Nanobody variants against a DUF1883 protein from Alkalicoccus

The site on this DUF1883 domain-containing protein from Alkalicoccus is mostly β-strand, with greasy side chains lying among acidic and basic ones. A binder has to cover the nonpolar patches while giving partners to the charges and backbone groups that it shields from water. All structures here are predicted, and every effect comes from comparing modelled interfaces, not from measurement.

Target: MAQKQLYRYLREGDTLEVDADDEVQVYLMDLTNFRKYQSSQSFFRYGGKITRSPSRIKVPKTGPWYIVVNSSEHRKKPVHYTISFI

Starting nanobody: QVQLQESGGGLVQAGGSLRLSCTASGRTFSLNSMGWFRQAPGKDREFVAAIELNGNLADNAGSVKGRFTISRDNAKNTVYLQMNSLKPEDTAVYYCAAGRALFSTRLSAFDYWGQGTQVTVSS

This is the structural model for those sequences.
Amino acid sequence: MAQKQLYRYLREGDTLEVDADDEVQVYLMDLTNFRKYQSSQSFFRYGGKITRSPSRIKVPKTGPWYIVVNSSEHRKKPVHYTISFI
Amino acid sequence: QVQLQESGGGLVQAGGSLRLSCTASGRTFSLNSMGWFRQAPGKDREFVAAIELNGNLADNAGSVKGRFTISRDNAKNTVYLQMNSLKPEDTAVYYCAAGRALFSTRLSAFDYWGQGTQVTVSS
Repeated sequence: MAQKQLYRYLREGDTLEVDADDEVQVYLMDLTNFRKYQSSQSFFRYGGKITRSPSRIKVPKTGPWYIVVNSSEHRKKPVHYTISFI
Repeated sequence: QVQLQESGGGLVQAGGSLRLSCTASGRTFSLNSMGWFRQAPGKDREFVAAIELNGNLADNAGSVKGRFTISRDNAKNTVYLQMNSLKPEDTAVYYCAAGRALFSTRLSAFDYWGQGTQVTVSS
């Protein structure tokens, strides 16, 4: 799977909206859990598999966050997506 | 409003390289993403590459992966598309786009568009 990551300072109550034309995974993790994720350890995350569009992920606490996007690599049909704040 | 101006297009031999530039002017503070799309004659406009302006995310279409690189210089309000190992099928008008979405690969997520710059790759 292709994986991309964004690092942003977010505020409690900020809401991410994800709109995709096929299945993607979008995780929201604090720094501690992102490091665990990178190290293949048990980790906690918000969000998950996006099977309906649009889907929304609420930011639970003010602070720095990692937004990780995983999508399938399809040679004939790439997955297109939009990530927005609402 | 935001205005986008592309430059750097032209005629190049297959295997060659070009770098496109796109400079944003006007109310650019509201922009979160910029990207490149292209349109070959008789085809729909298609995604090439996009970059998050205030973070680390960039992505490109599979057809240009490993050959094209998008980058930015926020001090100049400019994004670049470095195009290497160019092929005749890369011939198209390349459009710069900008929008308020955090990140997108979709045409509909971009509110502002440049006039386009022609890239022609001869065999």

Numbering is sequential along each chain and follows no antibody scheme. At the start, the binder's CDR3 pairs its backbone with target Y81 and I83, while CDR2 lies over target K4, L6 and R8. Mutations are always in the binder, and each variant is made from and compared with the template, the best design so far.

1. R to K at position 106, in CDR3. The arginine forms a salt bridge with target D19 and rests against A20, H80 and Y81. Computed binding is essentially unchanged, and the template stays. Lysine keeps the bridge and the contacts with H80 and Y81, so either long cation seems to serve.

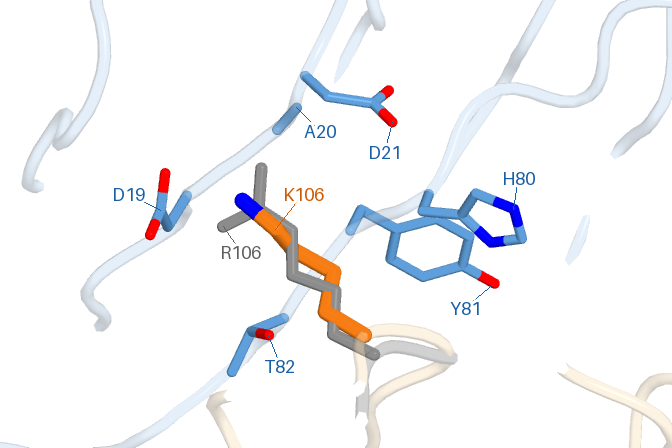
R to K at position 106 near target D19, H80 and Y81, with the old side chain gray, the new one orange and target residues blue. Throughout, dashed lines are the polar contacts of just the one model drawn; the text counts only contacts that most of the models share.

2. E to Y at position 52, in CDR2. The glutamate touches target L6 and pairs with the charge of R8. The variant ranks better and becomes the template. Tyrosine still touches L6 and now hydrogen-bonds to R8, which binder N32 and L102 also reach. A polar aromatic may suit this mixed patch better than a carboxylate.

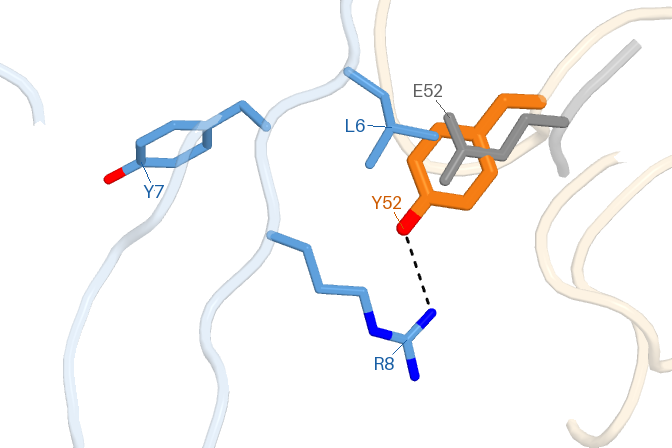
E to Y at position 52, with target L6, Y7 and R8.

3. T to Q at position 105, in CDR3. Threonine hydrogen-bonds to target H80 and Y81 through both backbone and side chain. The mutation is expected to hurt. Glutamine keeps only a hydrogen bond to H80, and the lost backbone pairing with Y81 is a likely cost in this template.

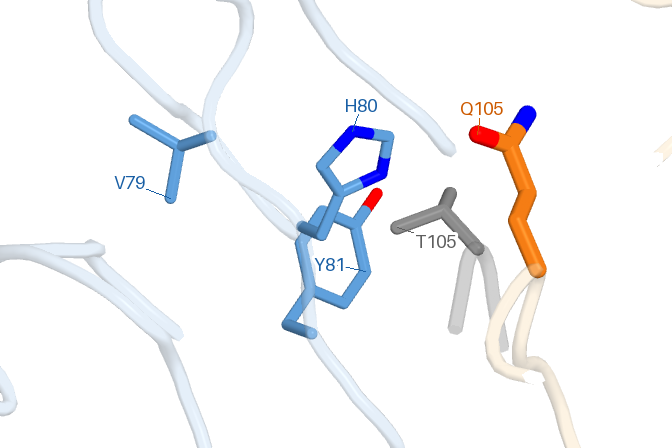
T to Q at position 105, with target V79, H80 and Y81.

4. S to N at position 104 and R to M at position 106. The serine hydrogen-bonds to target T82 and the Y81 backbone, and in this template the arginine bridges both D19 and D21. The predicted loss is large. No reliable binding arrangement emerges. Crowding at 104 or the missing charge at 106 could be responsible.

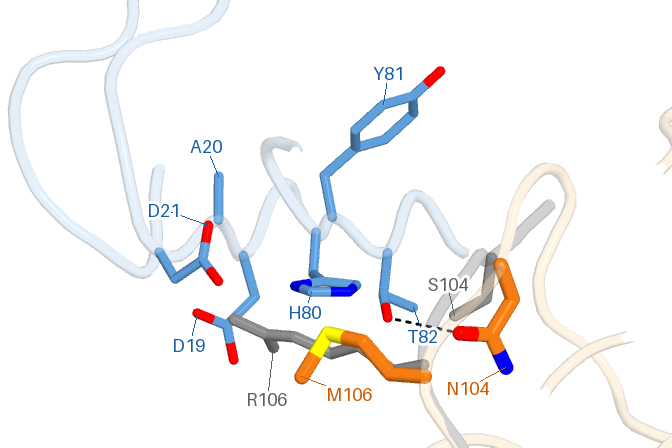
S to N at position 104 and R to M at position 106, with target D19, D21, Y81 and T82.

5. A to F at position 101, T to L at position 105 and R to I at position 106, all in CDR3. The alanine grazes target T82 to S84, the threonine bonds to H80 and Y81, and the arginine holds the aspartates. This variant ranks far worse, with no dependable placement on the target. Greasy side chains cannot replace those polar bonds, though the blame cannot be divided.

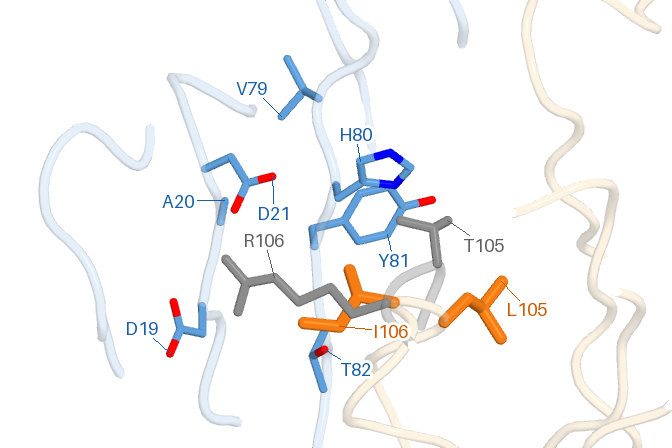
The variant laid onto the earlier pose, showing T to L at position 105 and R to I at position 106 near target D19, H80 and Y81.

6. L to I at position 57, in CDR2. Leucine lies against target K4 and L6. Computed binding goes down. Isoleucine merely brushes Q5, and binder Y52 shifts from target L6 to K4. Branching next to the backbone probably gives the wrong reach for this patch.

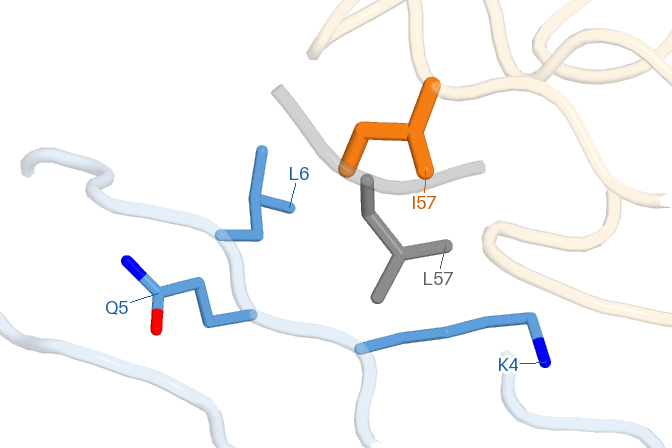
L to I at position 57, with target K4, Q5 and L6.

7. S to R at position 104. The serine sits against target T82, bonding to it and to the Y81 backbone. The variant is expected to be a much weaker binder. Its position on the target becomes uncertain, which suggests there is little room for a long, charged side chain beside the paired strands.

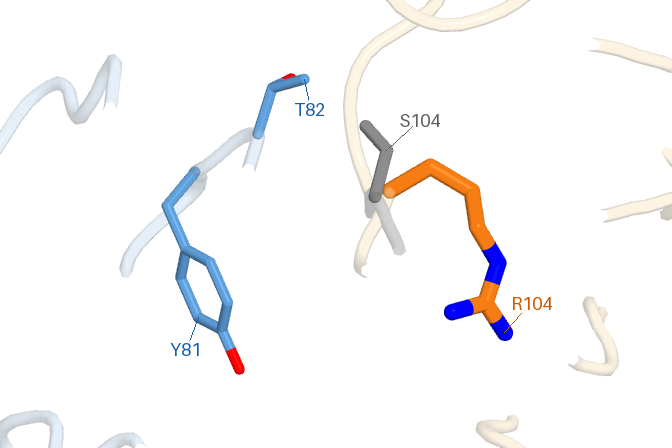
S to R at position 104, with target Y81 and T82.

8. Y to E at position 52 and N to D at position 56, both in CDR2. Tyrosine contacts target L6 and R8, while asparagine only skims Q5. The pair ranks worse. The salt bridge to R8 returns, but binder N32 and L102 let go of that arginine, and D56 finds no lasting partner. Undoing variant 2 may be enough to explain this.

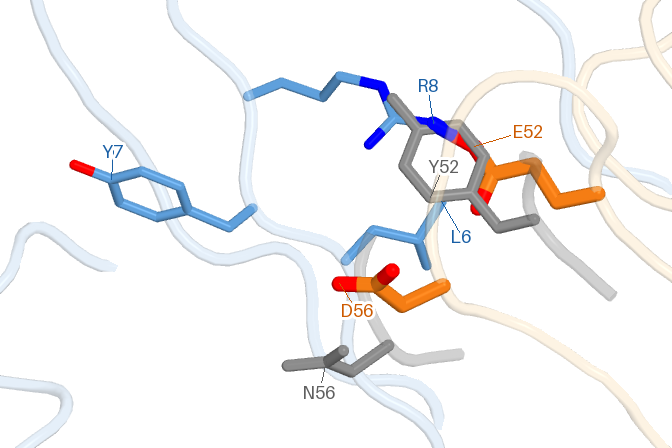
Y to E at position 52 and N to D at position 56, with target L6, Y7 and R8.

9. Y to F at position 52, L to I at position 102 and R to A at position 106. Tyrosine bonds to target R8, and arginine to D19 and D21. The CDR3 leucine nestles among target L6, R8, I83 and F85 and pairs its backbone with I83. Computed binding drops sharply, and the complex cannot be modelled with confidence. A hydroxyl, a leucine's shape and a charge vanish together, so the cause stays open.

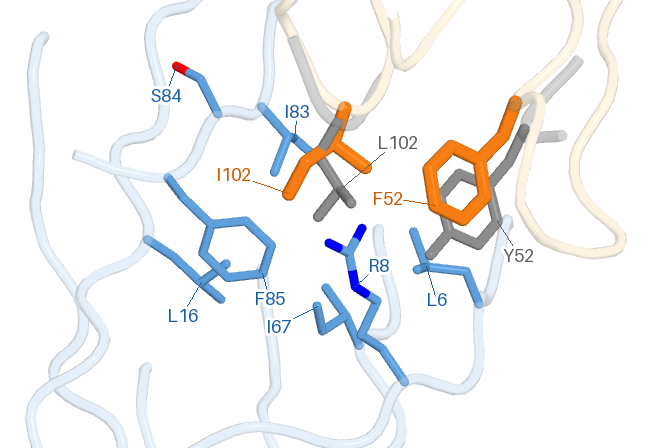
Y to F at position 52 and L to I at position 102, with target L6, R8, I83 and F85.

10. F to M at position 103, in CDR3, and R to N at position 106. Phenylalanine leans on target Y81 and pairs its backbone with I83, while arginine bridges the aspartates. The result is a predicted loss. Methionine reaches further, to target L6, V69 and I83, but asparagine gives up the salt bridges and bonds to T82. Either mutation could carry the cost.

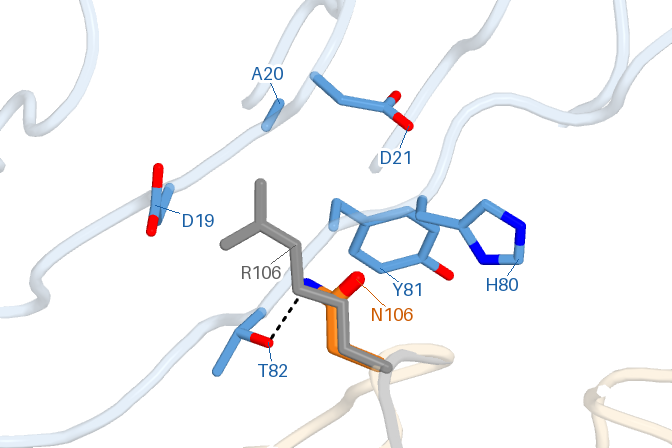
R to N at position 106, with target D19, D21, H80 and T82.

11. F to L at position 103. The ring meets target Y81, and its backbone bonds to I83. This variant is expected to be a weaker binder. Leucine keeps both contacts and adds packing on I83, but binder F47, Y52 and D59 lose target H80, L6 and Y81, respectively. The penalty may come from these shifts elsewhere.

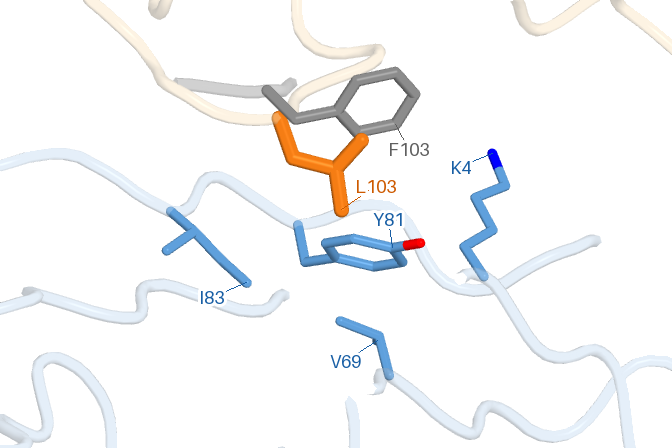
F to L at position 103, with target K4, V69, Y81 and I83.

12. L to V at position 102. Leucine covers target L6, R8, I83 and F85, with a backbone bond to I83. The mutation is expected to hurt badly. Valine touches only T82, I83 and S84, and the backbone bond disappears. It is probably too short to reach the hydrophobic patch while staying paired with the strand.

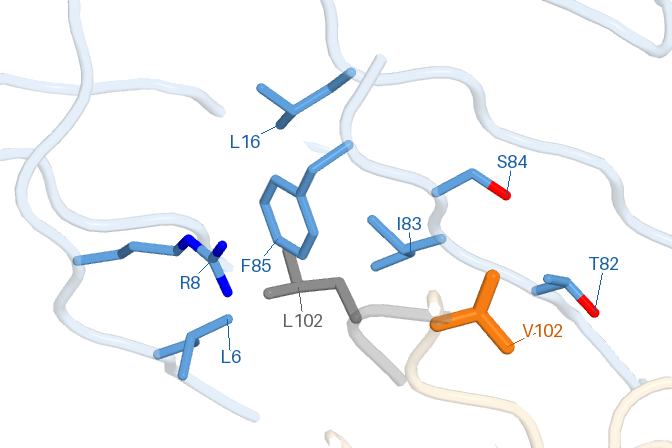
L to V at position 102, with target L6, R8, I83 and F85.

13. N to I at position 54, in CDR2, with L to E at position 57 and S to Y at position 104. Asparagine grazes target Y7, leucine covers K4 and L6, and serine bonds to Y81 and T82. The variant ranks much worse and has no trustworthy docked structure. Bulk at 104 is a suspect, given variant 7, as is an acid beside target L6.

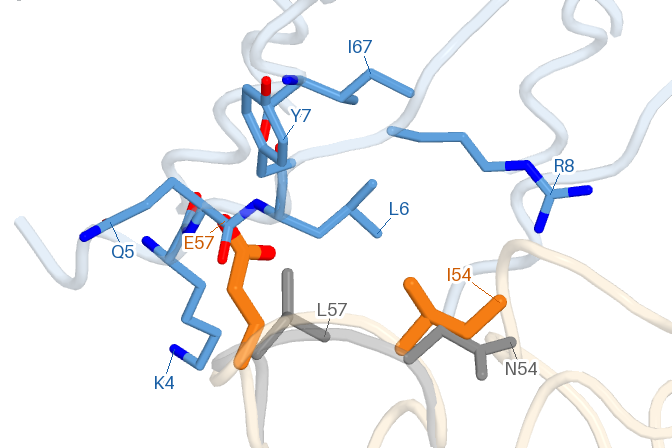
The variant laid onto the earlier pose, showing N to I at position 54 and L to E at position 57 near target K4, L6 and Y7.

14. A to V at position 101 and L to N at position 102. Alanine lightly touches target T82 to S84, and leucine fills the patch around I83 and F85. Computed binding falls. Valine rests on T82, while asparagine moves to S84 and F85, bonding to the F85 backbone and leaving I83. That new bond may only partly repay the loss of leucine.

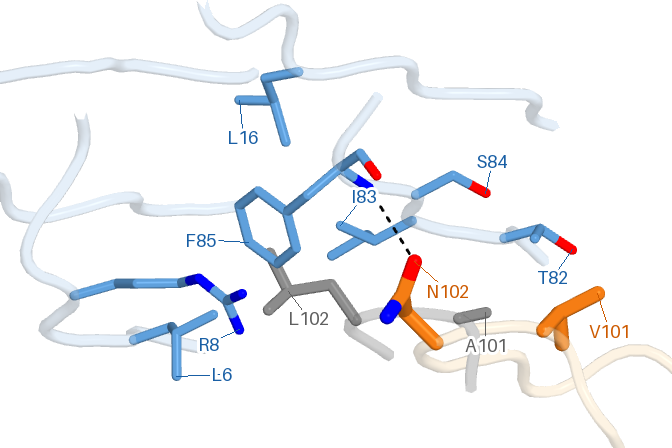
A to V at position 101 and L to N at position 102, with target T82, I83, S84 and F85.

15. D to W at position 59, in CDR2, and R to K at position 106. Aspartate forms a salt bridge with target K4 and a hydrogen bond with Y81, and arginine pairs with D19 and D21. A large loss is predicted, with no convincing bound structure. Lysine was tolerated in variant 1, on an earlier template, so suspicion falls on the bulky, uncharged tryptophan.

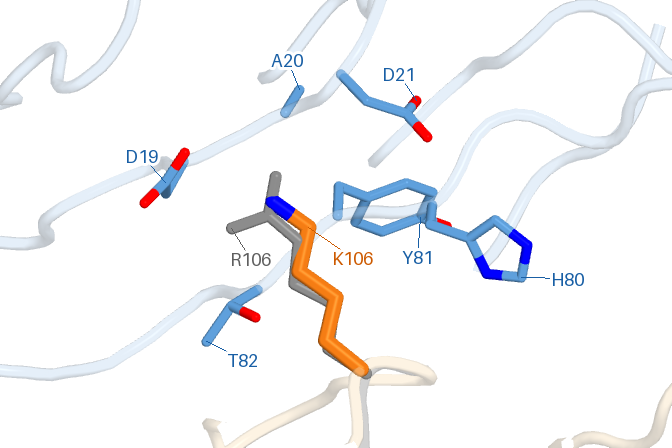
R to K at position 106, with target D19, D21, H80 and Y81.

16. G to S at position 55, in CDR2, with F to L at position 103 and T to Q at position 105. Glycine has no regular target contact, phenylalanine meets target Y81 and I83, and threonine bonds to H80 and Y81. The variant ranks far better, and all three mutations enter the template. Serine brushes target L6, leucine lies on Y81 and I83, and binder N54 reaches target R8. Unlike in variant 3, glutamine keeps the backbone pairing with Y81. Both CDR3 mutations ranked worse alone, so the effects seem interdependent, but the contacts do not explain the size of the gain.

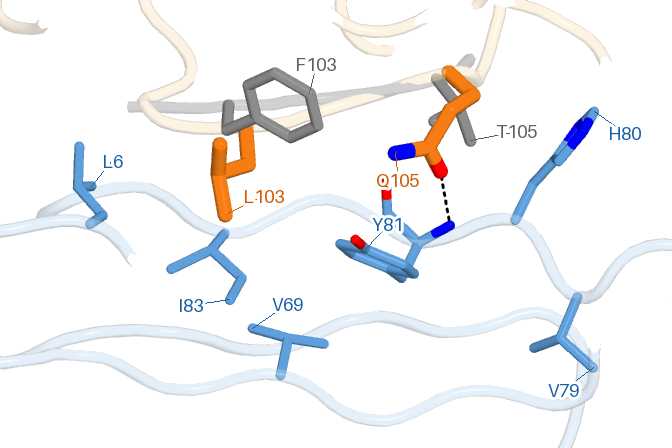
F to L at position 103 and T to Q at position 105, with target H80, Y81 and I83.

17. S to W at position 55 and A to V at position 101. Serine skims target L6, and alanine skims T82 to S84. Computed binding goes down steeply. Tryptophan settles on target Y7, valine makes only slight contact, and binder N54 leaves target R8. Added bulk may displace either loop.

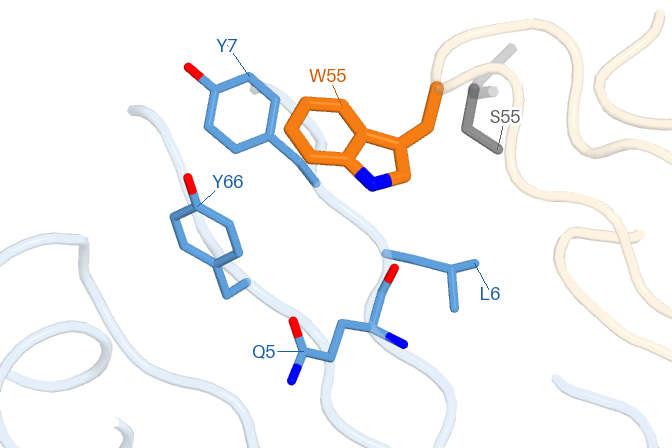
S to W at position 55, with target Q5, L6, Y7 and Y66.

18. N to I at position 54 and Q to E at position 105. Asparagine touches target R8, while glutamine lies along H80 and Y81 and bonds to the Y81 backbone. The pair is expected to hurt greatly, and no credible complex is obtained. Glutamate lacks glutamine's side-chain hydrogen-bond donor and brings a charge close to the strand, a plausible but unisolated cause.

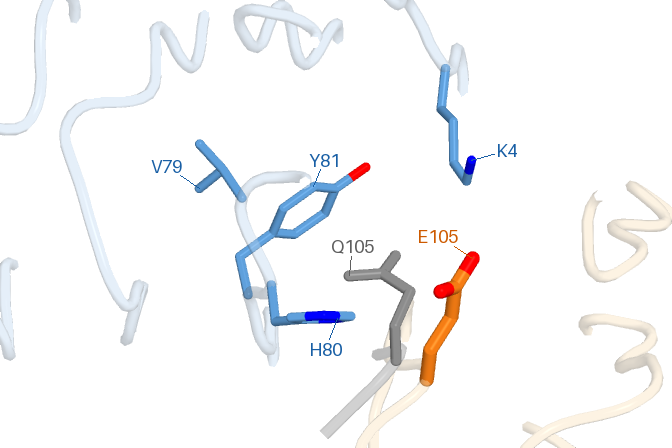
Q to E at position 105, with target K4, V79, H80 and Y81.

19. N to I at position 54 and A to G at position 109, in CDR3. Asparagine rests on target R8, and alanine on T82. The variant is expected to be a stronger binder and becomes the template. Isoleucine stays on R8, perhaps suiting the arginine's aliphatic stem, while glycine nearly lets go of T82. Binder Y52 gains target K4, and binder L103 trades packing on I83 for K4 and L6. Neither mutation can be credited alone, but I54 is tolerated here, which points to E105 as the problem in variant 18.

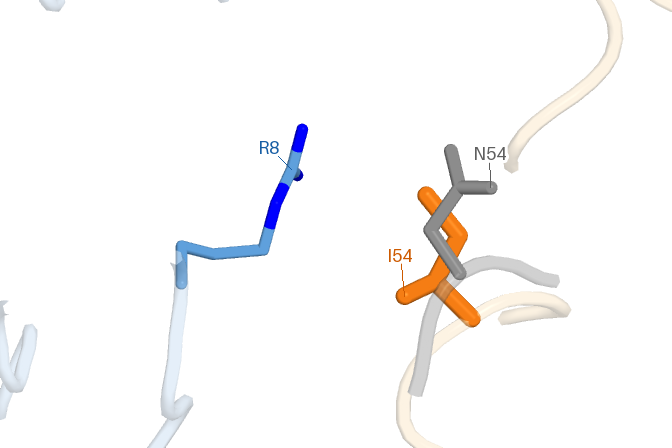
N to I at position 54, with target R8.

Variant 19 is the best design overall and ranks far better than the start, with a confidently predicted interface. It carries Y52, I54, S55, L103, Q105 and G109.

Final nanobody: QVQLQESGGGLVQAGGSLRLSCTASGRTFSLNSMGWFRQAPGKDREFVAAIYLISNLADNAGSVKGRFTISRDNAKNTVYLQMNSLKPEDTAVYYCAAGRALLSQRLSGFDYWGQGTQVTVSS

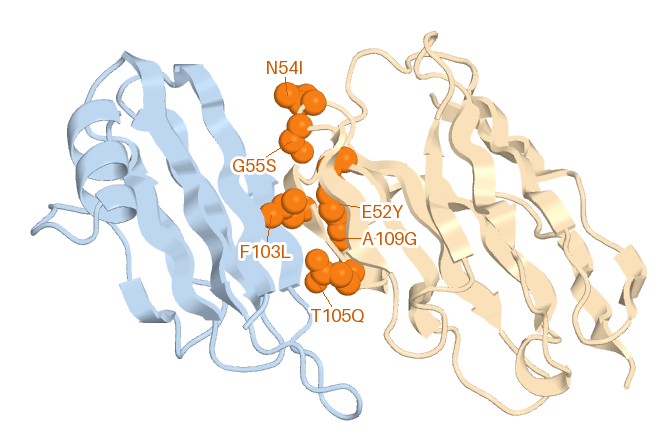
The final complex, with the target pale blue, the binder pale orange and side chains that differ from the start as orange spheres.

The predictions favor a CDR3 that pairs its backbone with target Y81 and I83 through binder positions 102 to 105. Position 102 prefers leucine against target I83 and F85, and 104 a small serine that bonds to T82. Position 103 carries a hydrophobic residue against target Y81, and 105 a neutral polar one along H80. Leucine and glutamine are favored there only together, alongside S55. Position 106 appears to suit a long cation facing target D19 and D21.

In CDR2, the models favor tyrosine over glutamate at 52 and leucine at 57 over target K4 and L6. The best design also has isoleucine at 54 against target R8, a small residue at 55 and aspartate at 59 paired with target K4. From the framework, binder F47 meets target H80 and binder K65 pairs with target E73.

The predictions argue against β-branched replacements for the leucines at 57 and 102 and against a large side chain at 104. Less certainly, since these changes come only in combinations, they disfavor extra bulk at 55, 59 or 101, an acid at 105 and loss of the charge at 106.